A methionine on the target, a histidine kinase from Nostoc, offers a binder two kinds of contact: a greasy side chain to lean on and a backbone open to hydrogen bonds. Around it lie a strand surface, hydrophobic helices and scattered charges. The binder is a helical minibinder of 87 residues.

Target sequence: MTSDIKPIFAILTDEGSAIDWNRLLTEILNAFDCSTGSIHTLDQDSQLLHLKAYQGIPELLLPKMTLIPIGKGMAGVAAERKRPVQICNLQTDESGVARPSAKETKVEGSIAVPLMLNGRLHGILGIAKPVPYEFTPQEEETLIEIGEAISWKIVS

Starting binder: GEEEEEEEEEEEEIREILELALKVYEEEEEEAEEEYRSAGNPEDEEAFIEAYLAFSDFGLIAFYNRVLDYIKNPENRKKLKRILEER

Folding the sequences together gives this model.
Amino acid sequence: MTSDIKPIFAILTDEGSAIDWNRLLTEILNAFDCSTGSIHTLDQDSQLLHLKAYQGIPELLLPKMTLIPIGKGMAGVAAERKRPVQICNLQTDESGVARPSAKETKVEGSIAVPLMLNGRLHGILGIAKPVPYEFTPQEEETLIEIGEAISWKIVS
Amino acid sequence: GEEEEEEEEEEEEIREILELALKVYEEEEEEAEEEYRSAGNPEDEEAFIEAYLAFSDFGLIAFYNRVLDYIKNPENRKKLKRILEER
């Protein structure tokens, strides 16, 4: 459920200002009622996704998310496919804590959206809730539109 | 003092368990990735991608937070550490 996306587009249409990446991410998380998120930008030469902003990510985990190859992880797969990917899962019981496995480890509701402009990838936006949740096609489309605006700002 | 030293020892124990848990998690993630990338047909590929994505990025964050919550109880620290070391 999106509430108000005007603050997001106010940042992205502010002529002459560089993107305040952390503020942008905060406004996106607020609009989608998410507690965790990240923005990566693609280095066109290296084809690596560079972390530009994050919220709700433990310090111990940051090194694993700072530089992501295309195809690697949720962000990398979304980049590779050039389409959103999402997971809506319930966490399993204590066995998922003690012995993680593919069948028992699940994420809370999360989505990774490629930042696309004119068929070209510029980055990845990831957001997540602390509860099971399936992002609607409408929310997904809004996130895609935000991604296009971010991409436009990156190239201009 | 003595209270500050006990807090430092507890924080180090928790960090050690979290790092061990993360190492085990990475091994499971690598296995899930390998299954996904080596799938020989579309049905297997689709079956494996969900597991792989569940391990990565936000799944890792969710796992970290659950382990941290679980080991708030000191008795769970020994139990979890033993299980993780046997992996």

Every structure and outcome here is a computer prediction, and none is a laboratory measurement. Each trial edits the incumbent, the best binder so far, and is compared with it. Edited positions always belong to the binder.

Trial 1 makes R15E, L22M, E26L and E28Q in helix 1. L22 rests on target L60 and L61, E26 forms a salt bridge with target K64, and the other two only graze the target. The predicted binding verdict: much worsened. M22 keeps only L61, and L26 touches K64 without pairing with its charge. Binder E29 takes over the bridge, apparently without making up for the changes.

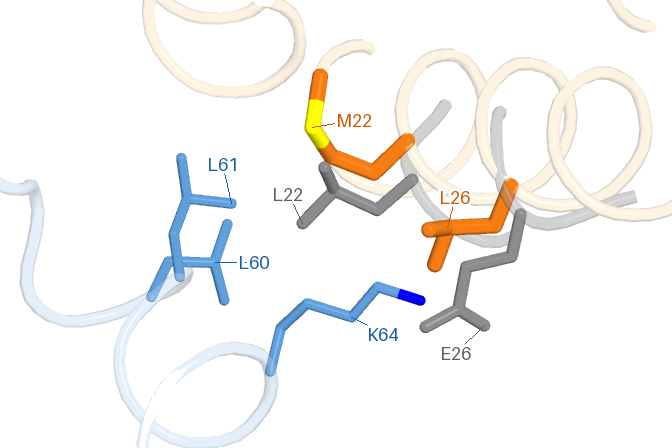
L22M and E26L beside target L60, L61 and K64, with old side chains gray, new ones orange and target residues blue. Each close-up shows one of several predicted models, with close polar atoms joined by dashes; some don't hold up in repeat predictions, and the text doesn't count them.

Trial 2 pairs Y52N with L84V. Y52, in helix 2, lies against target G73 and hydrogen-bonds to its backbone; L84 has no stable contact. The pair is expected to weaken binding greatly. N52 bonds to the target's G71 backbone instead, and binder R37 loses its links to target G71 and E80. Glycine leaves backbone exposed, and a broad ring probably covers it better than a short amide.

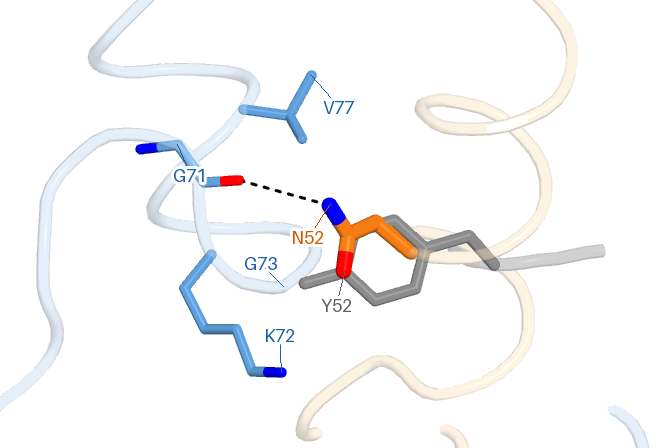
Y52N with target G71, K72, G73 and V77.

Trial 3 combines Y52N with Y64V. Y52 covers target G73, while Y64, in helix 3, covers target P58, L60 and L61. The predicted outcome is a large loss of binding. N52 hardly reaches the target, V64 misses L60, and binder L22 loses both target leucines. Shrinking two aromatics likely leaves too little surface buried.

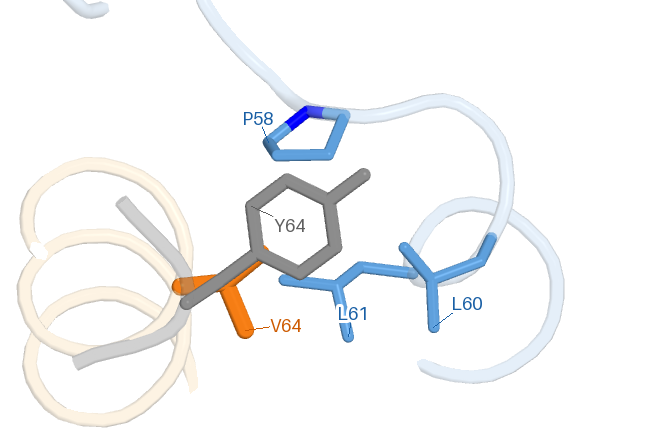
Y64V with target P58, L60 and L61.

Trial 4 tries L18F, E26H, I61M and Y70F. E26 pairs with target K64, I61 nestles among target I57, P58, L61 and M65, and the other two make glancing contact. Modelled binding verdict: much worsened. The binder cannot be placed reliably, so no contacts explain the result.

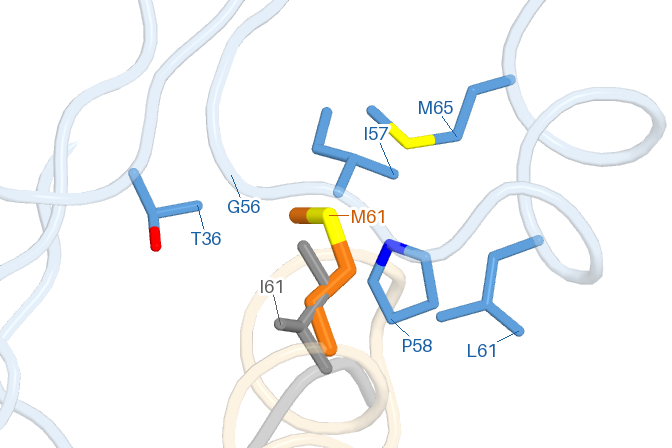
I61M with target T36, G56, I57, P58, L61 and M65.

Trial 5 makes E28L, I49W, Y64G and R87D. Only Y64 has substantial contact, with target P58, L60 and L61; I49 brushes target V77 and R81. These edits are expected to weaken binding sharply. The binder shifts, and W49 settles against V77 and R81, but G64 scarcely meets L61. Glycine gives up the ring and may also loosen the helix.

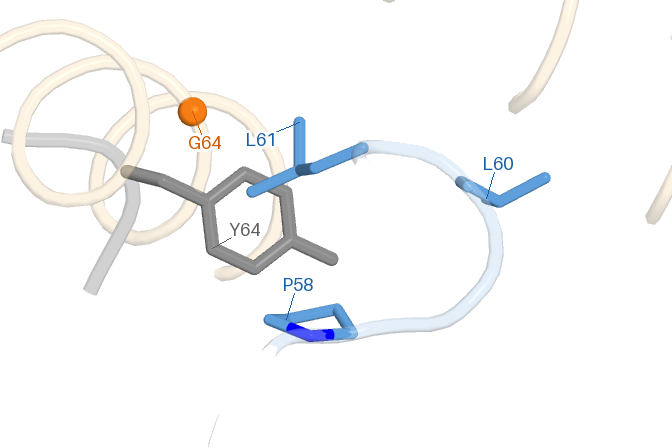
Y64G with target P58, L60 and L61.

Trial 6 brings D57E, I61V, F63E and Y64E. D57, in the loop before helix 3, bonds to the backbone of target M74 and A75. F63 touches target V97, and I61 and Y64 share the patch around target L61. The computed outcome is a large loss of binding. No trustworthy pose emerges; placing acids against hydrophobic surface is a plausible cause.

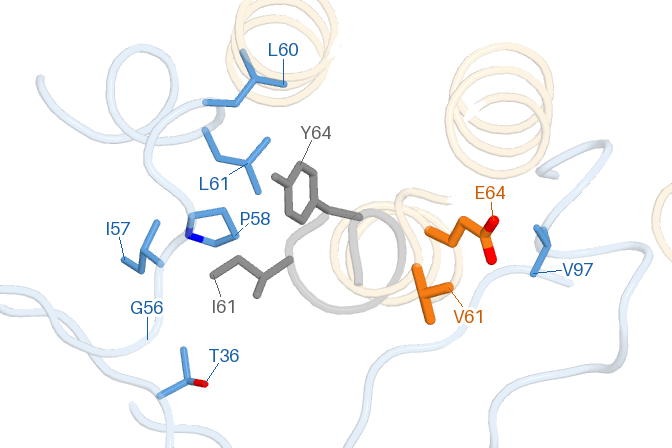
I61V and Y64E, overlaid on the incumbent's pose, near target I57, P58, L60 and L61.

Trial 7 makes L22K and Y36W. L22 sits on target L60 and L61, and Y36 skims target E80 and R81. Predicted binding verdict: much worsened. K22 still reaches both leucines, while W36 has no lasting contact. Binder E26 loses its salt bridge, and binder S56 lets go of target G73 and M74. Lysine's charge may be poorly accommodated beside the leucines.

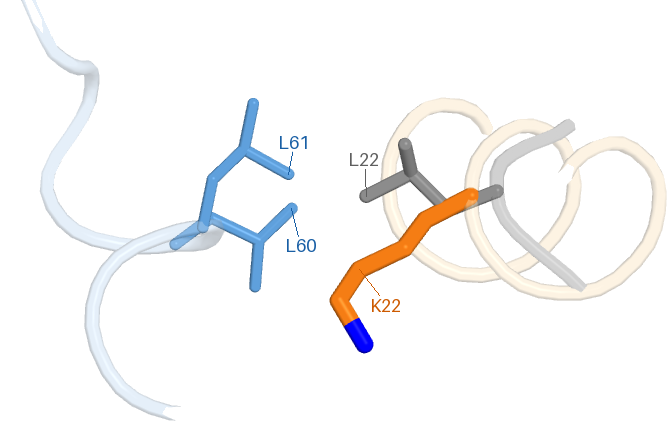
L22K with target L60 and L61.

Trial 8 tries E50H, A51K, S56T and I83K. The loop residue S56 touches target G73 and bonds to the M74 backbone. E50 grazes target I87, I83 grazes target R99, and A51 has no stable partner. The set is expected to improve binding, and it becomes the incumbent. In a shifted pose, T56 preserves serine's contacts and H50 lies against target I87 and L90; the lysines touch little. Histidine may suit that hydrophobic spot better than glutamate, though no edit is tested alone.

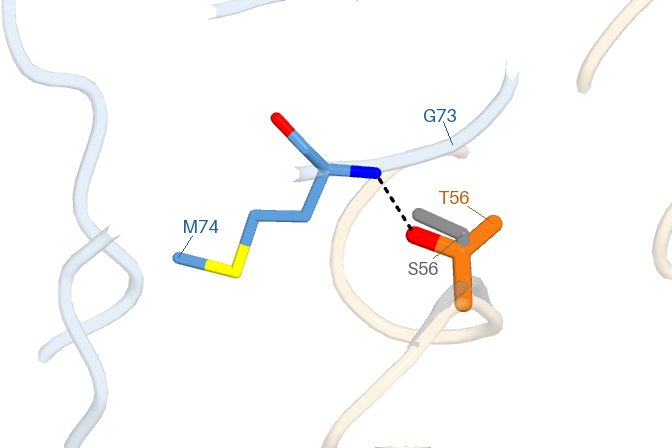
S56T with target G73 and M74.

Trial 9 pairs L53M with D57I. L53, in helix 2, fits among target M74, V77, V85 and I87, while D57 touches M74 and bonds to the A75 backbone. The predicted outcome is a large loss of binding. The binder moves: M53 retains only M74 and I87, I57 meets target M65, and binder T56 loses its hold. Isoleucine's side chain cannot hydrogen-bond, which probably helps unseat the loop.

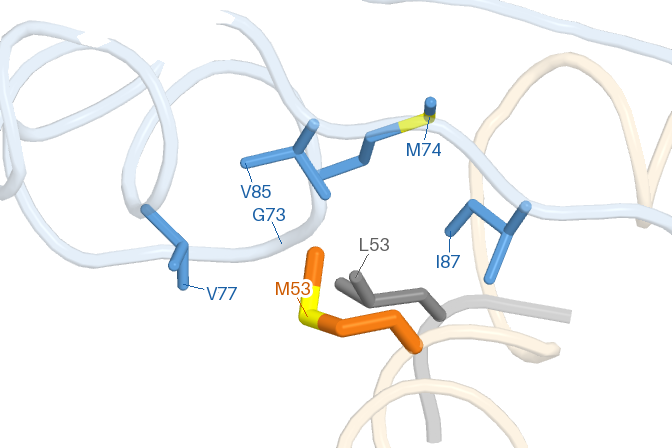
L53M with target G73, M74, V77, V85 and I87.

Trial 10 makes E28R, R37I, D57S and L84V. E28 sits near the like-charged target E94, R37 links to target G71 and E80, D57 bonds to target A75, and L84 now touches target A98. Computed binding verdict: much worsened. R28 reaches target S95, but I37 and V84 lose contact, and S57 trades its bond for a touch on target M65. The lost polar links likely outweigh any relief of repulsion.

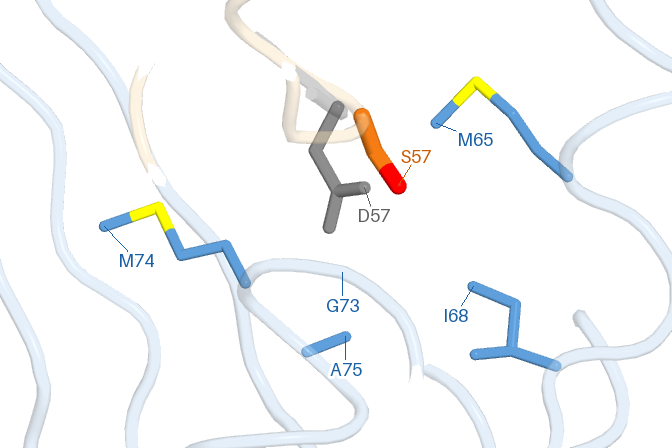
D57S with target M65, I68, G73, M74 and A75.

Trial 11 makes Y25Q and F55M, replacing two rings that only brush target R99. The pair is expected to improve binding, and it is carried forward as the incumbent. Q25 grazes target S95, and M55 has no stable contact. Elsewhere, binder F58 and I61 reach target V107, and I61 regains target L61. Removing bulk may let helix 3 settle, but the edited residues' own contacts do not explain the gain.

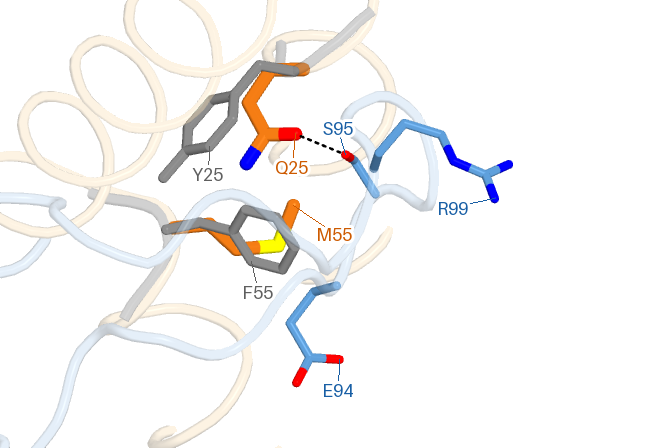
Y25Q and F55M with target E94, S95 and R99.

Trial 12 tries E9R and I71A, at positions without a steady target partner. The predicted outcome is no real change in binding, so the incumbent stays. Neither new residue engages the target. The contacts with target V107 vanish, suggesting that they matter little on their own.

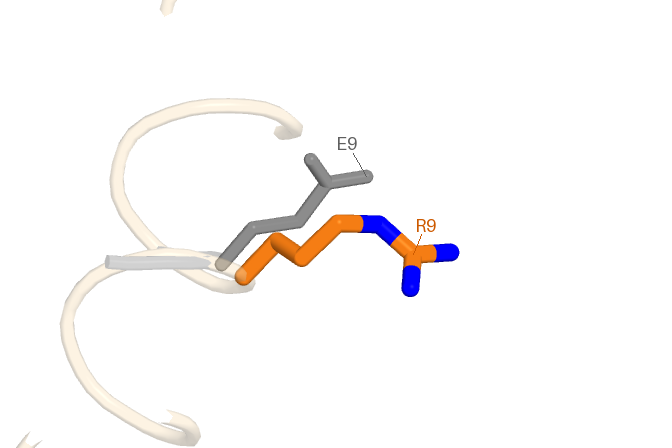
E9R, with no target residue near enough to draw.

Trial 13 brings R37Y, E45W, G59L and F63Q. R37 bonds to the target's G71 backbone, F63 touches target V97, G59 skims target L90, and E45 is free. Modelled binding verdict: much worsened. The pose changes, with W45 on target R81, L59 on target I87 and L90, and Q63 bonding to the target's G96 backbone. However, Y37 loses arginine's bond and binder Y52 leaves target G73. Added bulk may push the binder off its better contacts.

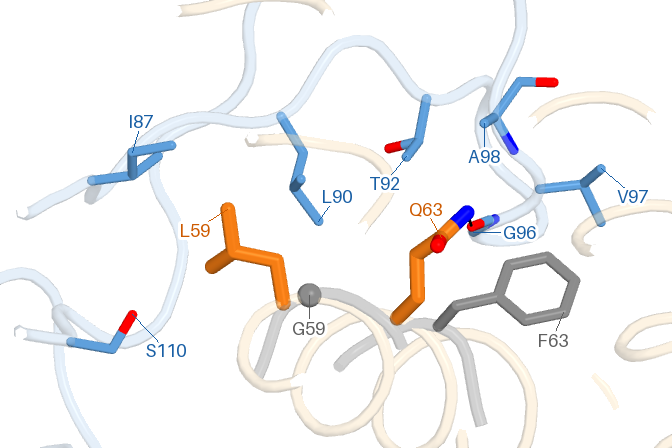
F63Q and G59L near target I87, L90, G96 and V97.

Trial 14 makes E28V, E45L, Y64R and L80Q. E28 touches target S95, Y64 covers target P58, L60 and L61, L80 meets target V97, and E45 has no partner. The edits are expected to weaken binding greatly. The pose is too uncertain to read, though putting charged or polar groups on two hydrophobic patches could be responsible.

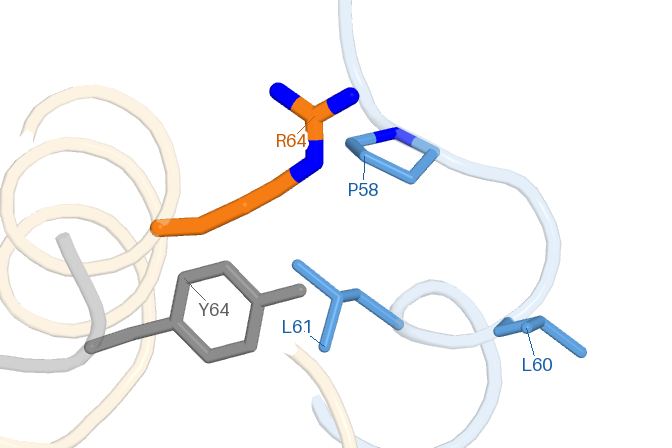
Y64R with target P58, L60 and L61.

Trial 15 tries E26R, Y52L, F58A and A62H. E26 pairs with target K64, Y52 holds target G73, and A62 touches target T105. F58 lies across the target's strands, including T36, G37, S110 and G126 to A128. The computed outcome is a large loss of binding. No reliable placement is found. Alanine would leave a cavity and arginine would face a like charge, but the blame cannot be divided.

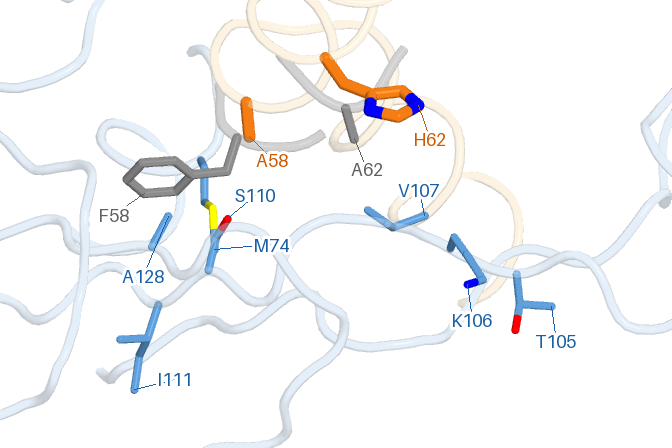
F58A and A62H near target M74, T105, V107, S110 and A128.

Trial 16 pairs I49E with L68Y. I49 brushes target V77 and R81, and L68 has no stable contact. Predicted binding verdict: steady, so the incumbent remains. E49 forms a salt bridge with R81 and Y68 stays uninvolved, while binder L53 loses target M74. An exposed salt bridge competes with water, so it may add little.

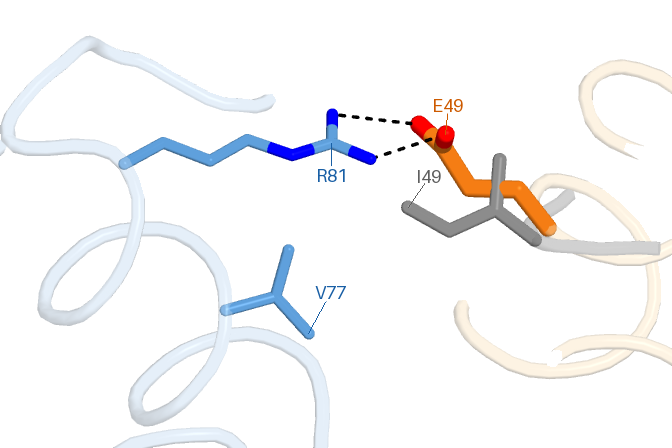
I49E with target V77 and R81.

The best design comes from trial 11 and carries Y25Q, E50H, A51K, F55M, S56T and I83K. It is predicted to bind better than the start, with a confidently modelled interface.

Final binder: GEEEEEEEEEEEEIREILELALKVQEEEEEEAEEEYRSAGNPEDEEAFIHKYLAMTDFGLIAFYNRVLDYIKNPENRKKLKRKLEER

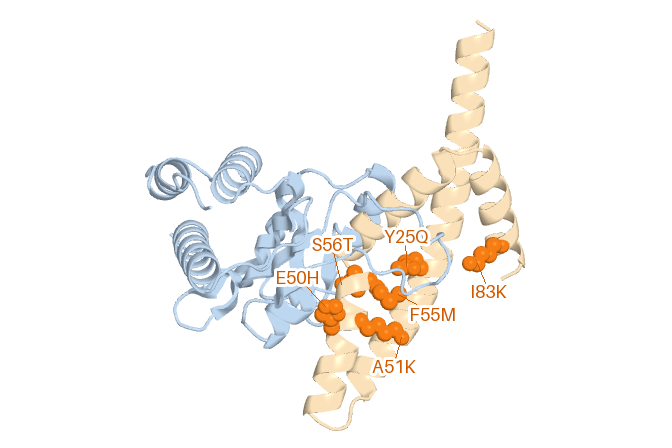
The final complex, with the target pale blue, the binder pale orange and side chains changed from the start as orange spheres.

For this target, the predictions favor a hydrophobic center edged with polar contacts, although grouped edits leave each position's share uncertain. Binder F58 supplies a large ring for the target's strands, and L53 a branched hydrophobe for target M74, V77, V85 and I87. Binder L22, I61 and Y64 cover the patch around target L60 and L61, while F63, L80 and L84 meet target V97.

Along the target's G71 to A75 backbone, the favored binder side chains are arginine at 37, tyrosine at 52, a small hydroxyl residue at 56 and aspartate at 57. Binder E26 and E33 provide acids for target K64 and K72. The predictions argue against shrinking the interface aromatics, putting charge on the leucine patch, or trading backbone hydrogen bonds for extra bulk. They favor keeping these anchors and exploring conservative or peripheral edits around them.